# Side-chain swaps in a nanobody against a Chloroflexota restriction endonuclease

An isoleucine on a β-strand formed the centre of the site on this target, a restriction endonuclease from a Chloroflexota bacterium. It offered the nanobody both backbone hydrogen bonds and a nonpolar side chain amid acidic neighbours.

Target sequence: MSAPGPLDLPAVLSALAEQRPVFHSEADFQHALAWAIRERHPNMKVRLEYAVTLDGKRGHVDIRLDDADGPKVVELKYWTRELDLIVDDEEYRLREHGREPLARYDLWRDIARIERLIDDKLVGGGHIVALTNVQGYWNAGRPGTIDEGLRIHEGHVVHGSLSLSPKAKPGTTKGREKPIELRGSYVTRWRPYSQPAEVPGGEFRYLLLDVGAGLRAS

Starting nanobody: QVQLVESGGGPVEAGGSLRLSCAASGRTSSIATMAWFRQAPGKEREFLSVLHWITGRTSIADSVKGRFTMSRDPAKITVYLQMNGLKPEDTAVYYCAATDKPIVRGIPRARHFDDWGQGTQVTVSS

Predicted starting complex, target first:
């Protein structure tokens, strides 16, 4: 029986976590989420790596959905620390991604890009889903780091102009020198995803940010 | 590397009990999971029970549930298989196995384990 109601990403992610508590890669997560959406909403159009053009530059979004309110996009992040385990007869060997300040910058850059797509009326809304077993993303960090204003820890309010600190080493910020200008204001709230093992890195949580919530084809 | 030594096998009459032991030595701090398997003549190794070292939680295969239990002594780095109500069908070589990976959900398979004991024979007479 299909579920004809609106997309409910927390419900989809909860069901997915029961089937897939861990993924091999961001691509694995992307395909699994797309499949889960199609299972719950079989009449929804779901497209992966969808091409977009913004300011004359070509790029891609991870997932495009066609919804009753028009097209929406979902951007995904899968950030891991080292974790080796076996789930359902399948071996997972997760590597440490690291570079948390750059990962945080990239998340907000993706948010700003979704805001631009909405402003240009190319989509009606969007979402970011960041799945991680790195607790440093959901816990507050030490003051004075190069990414202090970009943090996504529990309860943080983020808005306005964001940048990596000018105190960063020159190579660290290459390609990420531009400030990120947000139109919206966001509160970061982490939700449980899974805990396949009681070991370091064995707990996963996700962040869901809604972009353009309450806005429709303006 | 982890070395595993099983003991406690031997002949037993149907309906009787045995307690198998498996002592681990070597790089034991790396152990995440330990298990018991058995192999009857002409058959493949059969999973019996698994113990998750950090939590002490165990799971028992349906075929022996209610008759076999697994336990540990963390001070001796040793696991046990208590076998009650033994039947001639339980005749097999019993193996202890270990790996440094947590194994969750699904039936543990022999290929998941890096270290194996030499085995101990259990023979159940009718």
């Amino acid at each position: 029986m299909s579920a004809p109601g609106p997309l409910d990403l927390p419900a989809v992610l909860s069901a997915l976590a029961e089937q897939r508590p861990v993924f091999h890669s961001e691509a694995d997560f992307q395909h699994a989420l797309a499949w889960a959406i199609r299972e719950r909403h079989p009449n929804m159009k779901v497209r992966l790596e969808y091409a977009v053009t913004l300011d004359g530059k070509r790029g891609h979004v991870d997932i495009r959905l066609d919804d009753a309110d028009g097209p929406k996009v979902v951007e995904l992040k899968y950030w891991t620390r080292e974790l080796d385990l076996i789930v359902d007869d399948e071996e997972y060997r997760l590597r440490e991604h690291g570079r948390e300040p750059l990962a945080r910058y990239d998340l907000w850059r993706d948010i700003a890009r979704i805001e631009r797509l909405i402003d240009d009326k190319l989509v009606g809304g969007g979402h970011i889903v960041a799945l991680t077993n790195v607790q440093g993303y959901w816990n507050a960090g030490r003051p004075g780091t190069i990414d202090e204003g970009l943090r996504i820890h529990e309860g943080h309010v983020v808005h306005g102009s964001l940048s990596l600190s000018p105190k960063a080493k020159p190579g660290t910020t290459k390609g990420r020198e531009k400030p990120i200008e947000l139109r919206g204001s966001y509160v970061t709230r982490w939700r449980p995803y899974s805990q396949p093992a009681e070991v370091p890195g064995g707990e996963f949580r996700y962040l869901l940010l809604d972009v353009g919530a309450g806005l429709r084809a303006s | 590397q982890v070395q595993l030594v099983e003991s406690g096998g031997g002949p037993v009459e149907a309906g009787g009990s045995l307690r198998l032991s498996c002592a681990a030595s070597g790089r034991t701090s790396s152990i995440a999971t330990m298990a018991w398997f058995r192999q009857a003549p002409g058959k493949e190794r059969e999973f019996l029970s698994v113990l998750h070292w950090i939590t002490g939680r165990t799971s028992i295969a349906d075929s022996v549930k209610g008759r076999f239990t697994m336990s540990r002594d963390p001070a001796k780095i040793t696991v046990y298989l208590q076998m009650n109500g033994l039947k001639p069908e339980d005749t097999a070589v019993y193996y202890c196995a270990a790996t440094d990976k947590p194994i969750v959900r699904g039936i543990p398979r022999a290929r998941h384990f890096d270290d194996w004991g030499q085995g101990t024979q259990v023979t159940v007479s009718s």

All structures and outcomes were computed, and none was confirmed by experiment. Residues are numbered sequentially along each chain, without an antibody numbering scheme. At the start, the binder's CDR3 loop ran alongside that isoleucine, target Ile86, while CDR2 reached target Glu198.

## 1. Valine 104 to tyrosine

In CDR3, Val104 touched target Val87 and made backbone hydrogen bonds with Ile86 and Asp88. Following the swap to tyrosine, the nanobody was predicted to bind more tightly, and this became the best design so far. Tyr104 kept those contacts and added target Pro21 and Pro196, suggesting that its ring covered nonpolar surface that valine had left open.

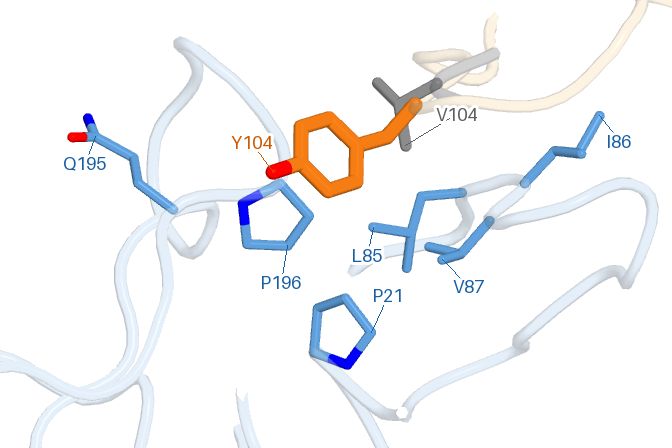
Valine 104 to tyrosine near target Pro21, Val87 and Pro196, with the old side chain gray, the new one orange and target residues blue. The close-ups each come from a single predicted structure, whose polar contacts are dashed; the text goes by what most predictions agree on, which may be fewer bonds.

## 2. Lysine 101 to leucine, isoleucine 103 to leucine

Lys101 of CDR3 lay against target Asp84 and Ile86 and formed a salt bridge with Glu91, while binder Ile103 touched Ile86. The double-leucine design showed a predicted loss of affinity. Both leucines met target Ile86, but the Glu91 contact disappeared. Losing that charge pair was a plausible cause, although the swaps were not separated.

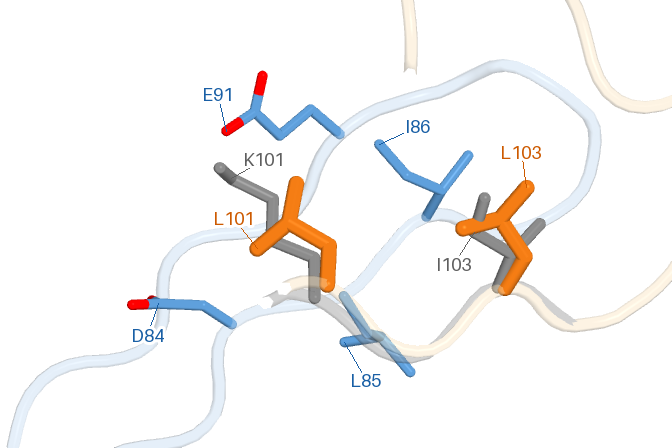
Lysine 101 and isoleucine 103 to leucine, beside target Asp84, Ile86 and Glu91.

## 3. Lysine 101 to leucine, tyrosine 104 to valine

Binder Lys101 paired with target Glu91, and Tyr104 spanned target Pro21, Val87 and Pro196. After both swaps, modelled affinity was far lower than for the best design so far. Leu101 touched Glu91 without a salt bridge, Val104 missed Pro21, and binder Pro102 lost target Ala197 and Val199. Charge pairing and packing probably both suffered.

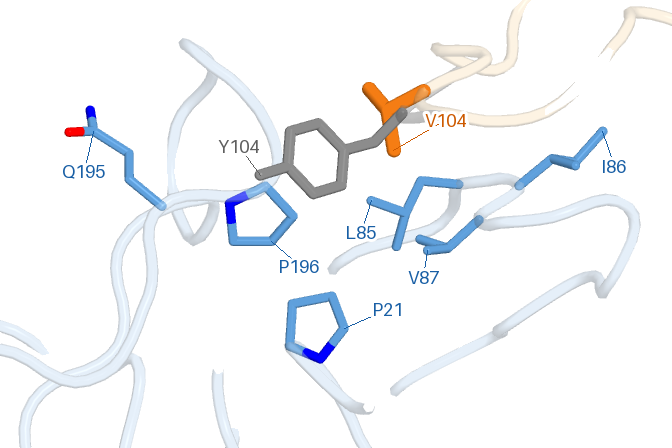
Tyrosine 104 to valine, with target Pro21, Val87 and Pro196.

## 4. Threonine 55 to asparagine

In CDR2, Thr55 rested against target Glu198. The swap to asparagine was predicted to be roughly neutral for affinity and was not carried forward. Asn55 only grazed Glu198, which suggested that this peripheral contact contributed little.

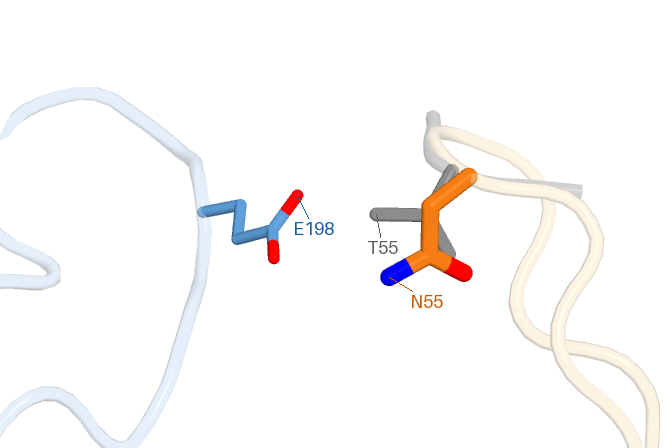
Threonine 55 to asparagine, next to target Glu198.

## 5. Arginine 105 to asparagine

Arg105 of CDR3 held target Asp88 through a salt bridge and a backbone hydrogen bond, touched Pro21 and bonded to the backbone of Glu18. The computed effect of asparagine on binding was strongly detrimental. Asn105 merely leaned on Asp88, probably because a short, neutral side chain could neither pair with the acid nor reach the helix bearing Glu18.

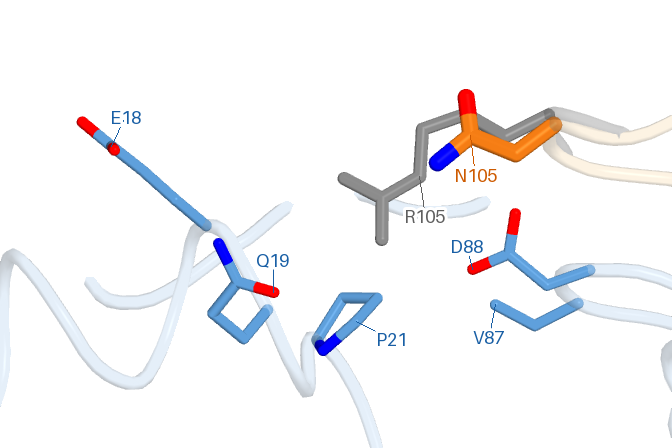
Arginine 105 to asparagine, among target Glu18, Pro21 and Asp88.

## 6. Lysine 101 to arginine, proline 102 to tyrosine

Binder Lys101 contacted target Asp84, Ile86 and Glu91, while Pro102 sat against target Leu85, Ala197 and Val199. With both swaps, the target was expected to be held more tightly, making this the best design so far.

Arg101 kept the Glu91 salt bridge and added target Leu85 and the like-charged Arg93. Tyr102 reached target Leu83 and gained a backbone hydrogen bond with Asp84, plausibly through the amide hydrogen that proline lacks. Binder Asp100 also paired with Arg93, although it came close to the acidic Asp84.

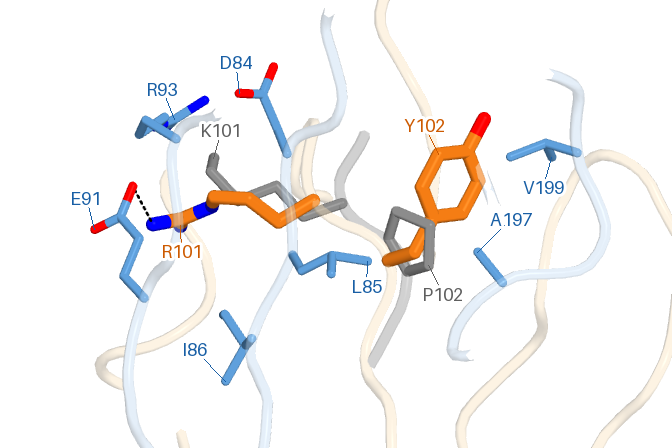
Lysine 101 to arginine and proline 102 to tyrosine, with target Asp84, Glu91, Arg93 and Val199.

## 7. Histidine 52 to valine, arginine 109 to lysine

His52 of CDR2 only brushed target Glu198 and Val199, and Arg109 of CDR3 formed a salt bridge with target Asp89. Following these swaps, the nanobody was predicted to bind more tightly, and both were carried forward. Lys109 preserved the salt bridge, Val52 made no lasting target contact, and binder Thr55 lost its contact with Glu198. The contacts did not explain the gain.

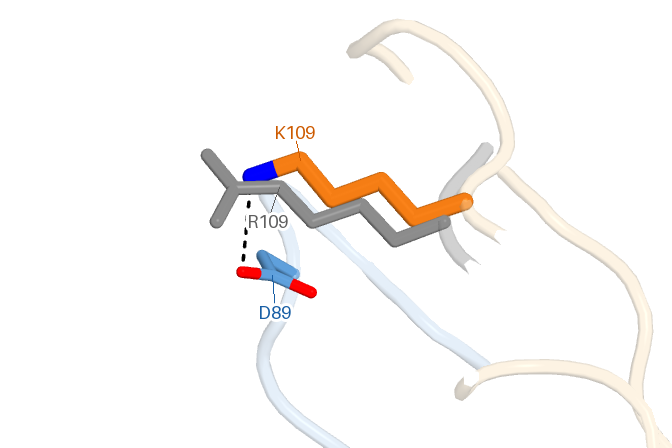
Arginine 109 to lysine, beside target Asp89.

## 8. Arginine 101 to tyrosine, tyrosine 104 to valine

Binder Arg101 paired with target Glu91, and Tyr104 covered target Pro21, Val87 and Pro196. This design gave a predicted drop in affinity. Tyr101 hydrogen-bonded to target Glu91 and Arg93 but offered no positive charge, while Val104 lost Pro21 and the backbone bond to target Asp88. Either swap could have been responsible.

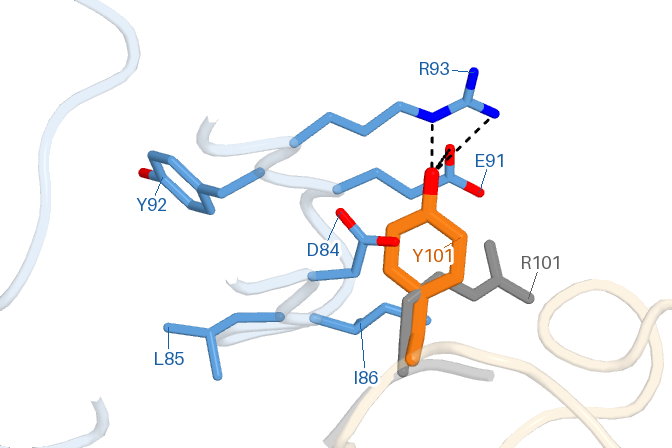
Arginine 101 to tyrosine, near target Ile86, Glu91 and Arg93.

## 9. Tyrosine 102 to proline

Binder Tyr102 touched target Leu83, Ala197 and Val199 and made backbone bonds with Asp84 and Ile86. After the return to proline, computed affinity was lower. Pro102 exchanged Leu83 for target Leu85 and lost the Asp84 bond, and binder Asp100 no longer paired with target Arg93. This single swap showed a preference for tyrosine over proline, probably for both its ring and its backbone amide.

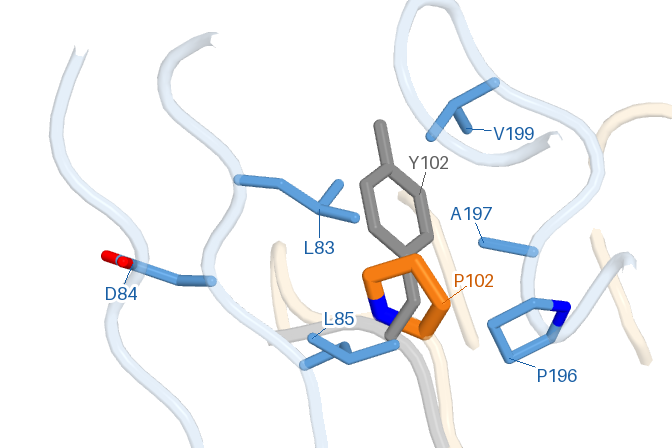
Tyrosine 102 to proline, with target Leu83, Asp84, Ala197 and Val199.

## 10. Tyrosine 102 to valine, tyrosine 104 to lysine

The binder's Tyr102 lay on target Leu83, Ala197 and Val199, and its Tyr104 on Pro21, Val87 and Pro196. Replacing both sharply reduced predicted affinity. Val102 lost Leu83, and Lys104 packed only against Pro196. The backbone hydrogen bonds all survived, which pointed to side-chain packing as the likely deficit.

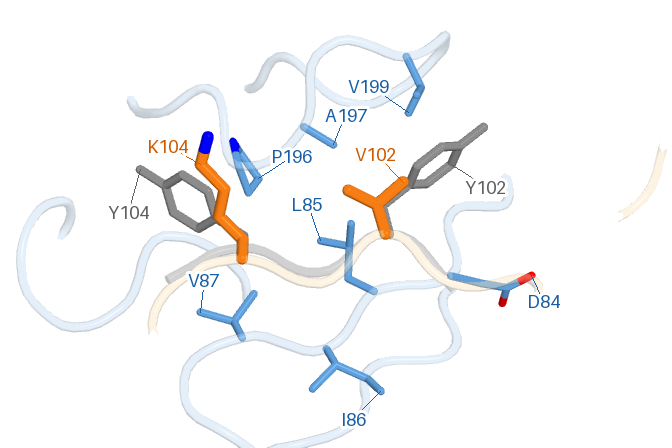
Tyrosine 102 to valine and tyrosine 104 to lysine, near target Val87, Pro196 and Val199.

## 11. Tyrosine 102 to alanine, tyrosine 104 to isoleucine

The same tyrosines, which reached target Leu83 and Pro21 respectively, were swapped for aliphatic residues. The modelled effect on binding was strongly unfavorable. Ala102 kept only its backbone bonds. Ile104 touched target Val87, Pro196 and Ala197 but lost Pro21 and the Asp88 backbone bond. Nonpolar character apparently could not replace the reach of the two rings.

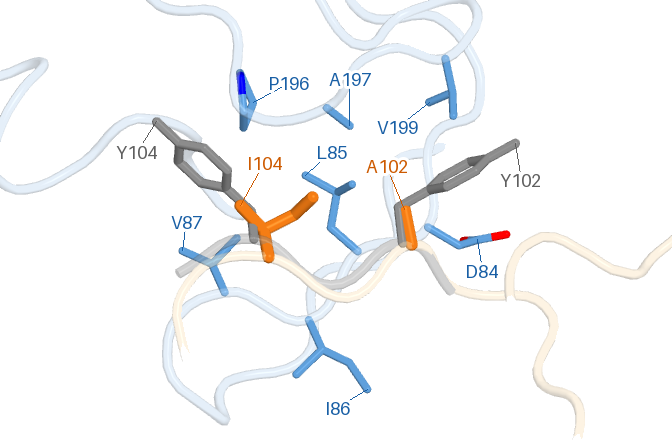
Tyrosine 102 to alanine and tyrosine 104 to isoleucine, with target Val87, Pro196 and Ala197.

## 12. Arginine 101 to lysine, arginine 111 to tyrosine

In CDR3, Arg101 and Arg111 formed salt bridges with target Glu91 and Asp89, respectively. With these swaps, the target was expected to be held more weakly. Lys101 no longer reached target Leu85 or Arg93, and Tyr111 met Asp89 through packing and a hydrogen bond. Neither made a salt bridge, which may account for the decline.

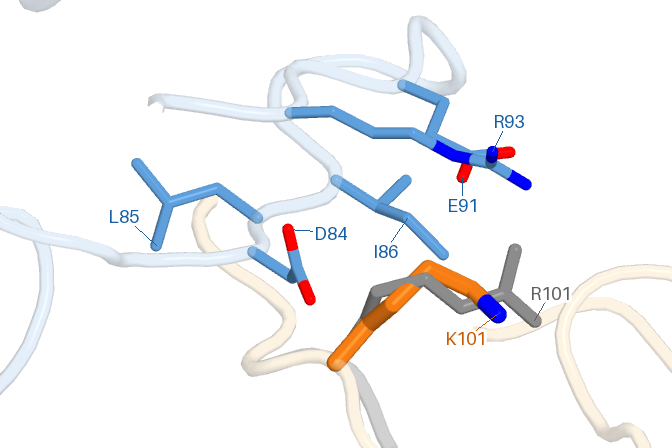
Arginine 101 to lysine, beside target Leu85, Glu91 and Arg93.

## 13. Arginine 101 to lysine, tyrosine 102 to proline

Binder Arg101 stretched from target Asp84 to Glu91 and Arg93, while Tyr102 touched target Leu83 and bonded to Asp84. Following the return to both starting residues, the nanobody was predicted to bind far less tightly. The Glu91 salt bridge, the Asp84 backbone bond and the Leu83 and Arg93 contacts were gone. The loss exceeded that from proline alone in design 9, implying that arginine made its own contribution.

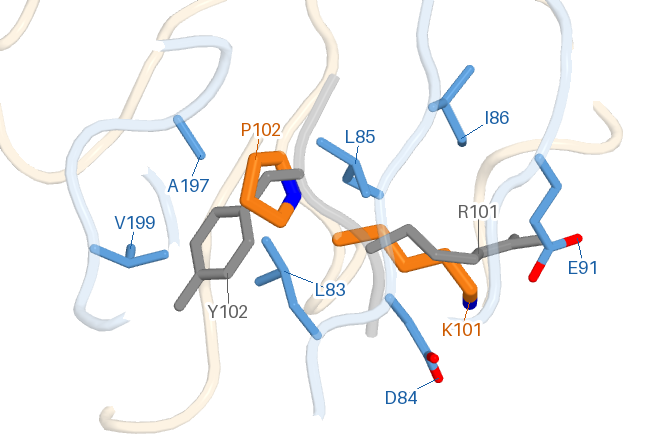
Arginine 101 to lysine and tyrosine 102 to proline, near target Leu83, Asp84 and Glu91.

## 14. Arginine 101 to leucine, tyrosine 102 to valine

Binder Arg101 paired with target Glu91, and Tyr102 rested on target Leu83, Ala197 and Val199. This design showed a large predicted loss of affinity. Leu101 touched the same residues as arginine but made no salt bridge, and Val102 kept its backbone bonds but packed only against Val199. The missing charge and smaller packing surface were both plausible causes.

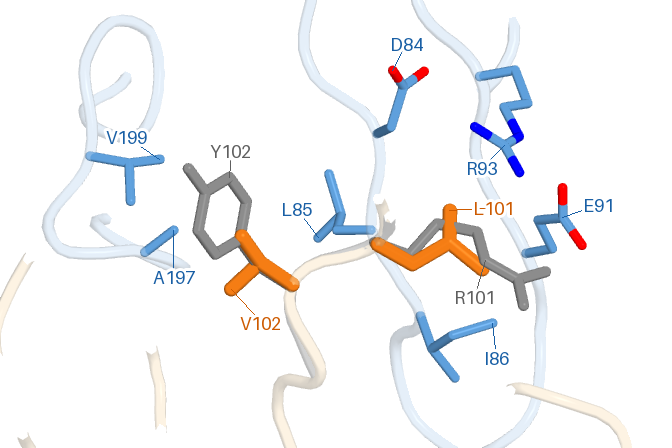
Arginine 101 to leucine and tyrosine 102 to valine, with target Glu91, Ala197 and Val199.

## 15. Isoleucine 103 to glutamate, arginine 105 to lysine

Binder Ile103 lay against target Ile86, while Arg105 paired with target Asp88 and bonded to the backbones of Glu18 and Gln19. After both swaps, predicted affinity was lower. Glu103 scarcely met Ile86, and Lys105 kept the Glu18 bond but lost Gln19, Pro21 and the salt bridge. An acid probably suited the nonpolar contact poorly, and lysine may have been unable to bridge as many partners as arginine.

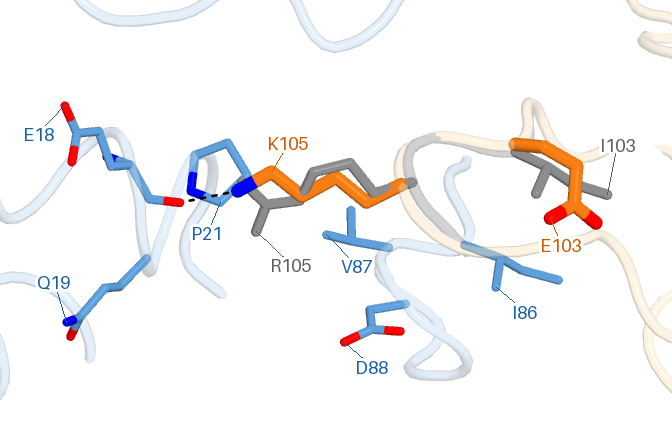
Isoleucine 103 to glutamate and arginine 105 to lysine, among target Glu18, Gln19, Ile86 and Asp88.

## 16. Arginine 105 to alanine, lysine 109 to leucine

Binder Arg105 and Lys109 paired with the adjacent target acids Asp88 and Asp89. The two swaps reduced computed affinity. Ala105 and Leu109 made only glancing contact with those acids, and the hydrogen bonds to the target helix vanished. Nonpolar side chains likely left this acidic loop short of partners.

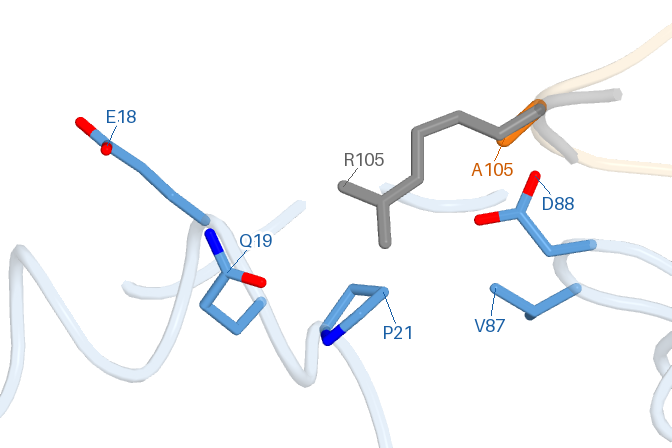
Arginine 105 to alanine, near target Glu18, Gln19 and Asp88.

## 17. Arginine 101 to histidine, histidine 112 to valine

Binder Arg101 paired with target Glu91, and His112 of CDR3 touched target Ile86 and hydrogen-bonded to Asp89. The predicted effect of the swaps on binding was strongly detrimental. His101 made a hydrogen bond in place of the salt bridge and lost target Arg93, while Val112 kept only Ile86. Weaker polar contacts at both positions may have combined.

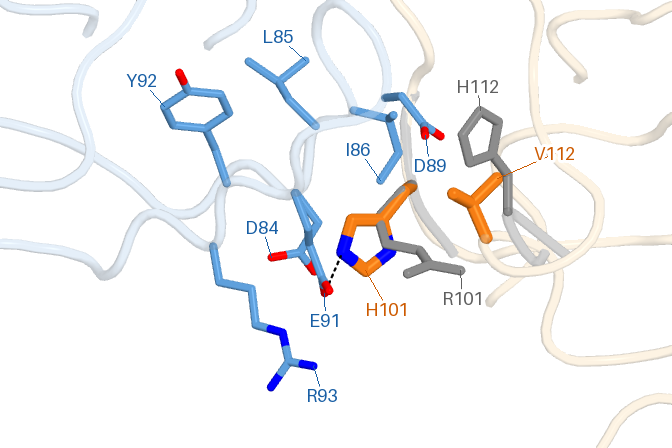
Arginine 101 to histidine and histidine 112 to valine, with target Ile86, Asp89 and Glu91.

## Final design and target preferences

Design 7 was the best overall, with a confidently modelled interface and far better predicted binding than the start. It carried histidine 52 to valine, lysine 101 to arginine, proline 102 to tyrosine, valine 104 to tyrosine and arginine 109 to lysine.

Final nanobody: QVQLVESGGGPVEAGGSLRLSCAASGRTSSIATMAWFRQAPGKEREFLSVLVWITGRTSIADSVKGRFTMSRDPAKITVYLQMNGLKPEDTAVYYCAATDRYIYRGIPKARHFDDWGQGTQVTVSS

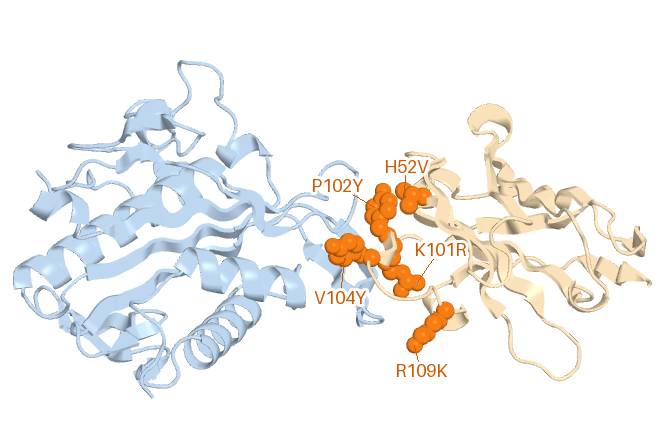
The final complex, with the target pale blue, the binder pale orange and side chains that differ from the start as orange spheres.

The predictions favored a CDR3 that paired its backbone with target Asp84, Ile86 and Asp88 and placed tyrosines at binder positions 102 and 104. One ring covered target Leu83, Ala197 and Val199, and the other Pro21, Val87 and Pro196. Arginines were favored on either side, at 101 for target Glu91 and at 105 for target Asp88 and the nearby helix backbone.

Single swaps supported the choices at binder positions 102, 104 and 105. Evidence from combined swaps supported Arg101 and, more tentatively, a nonpolar residue at 103, with positive charges at 109 and 111 and a hydrogen-bonding side chain at 112 facing target Asp89. The predictions argued against proline at 102, smaller nonaromatic replacements for the tyrosines, and removing positive charge opposite the target's acids.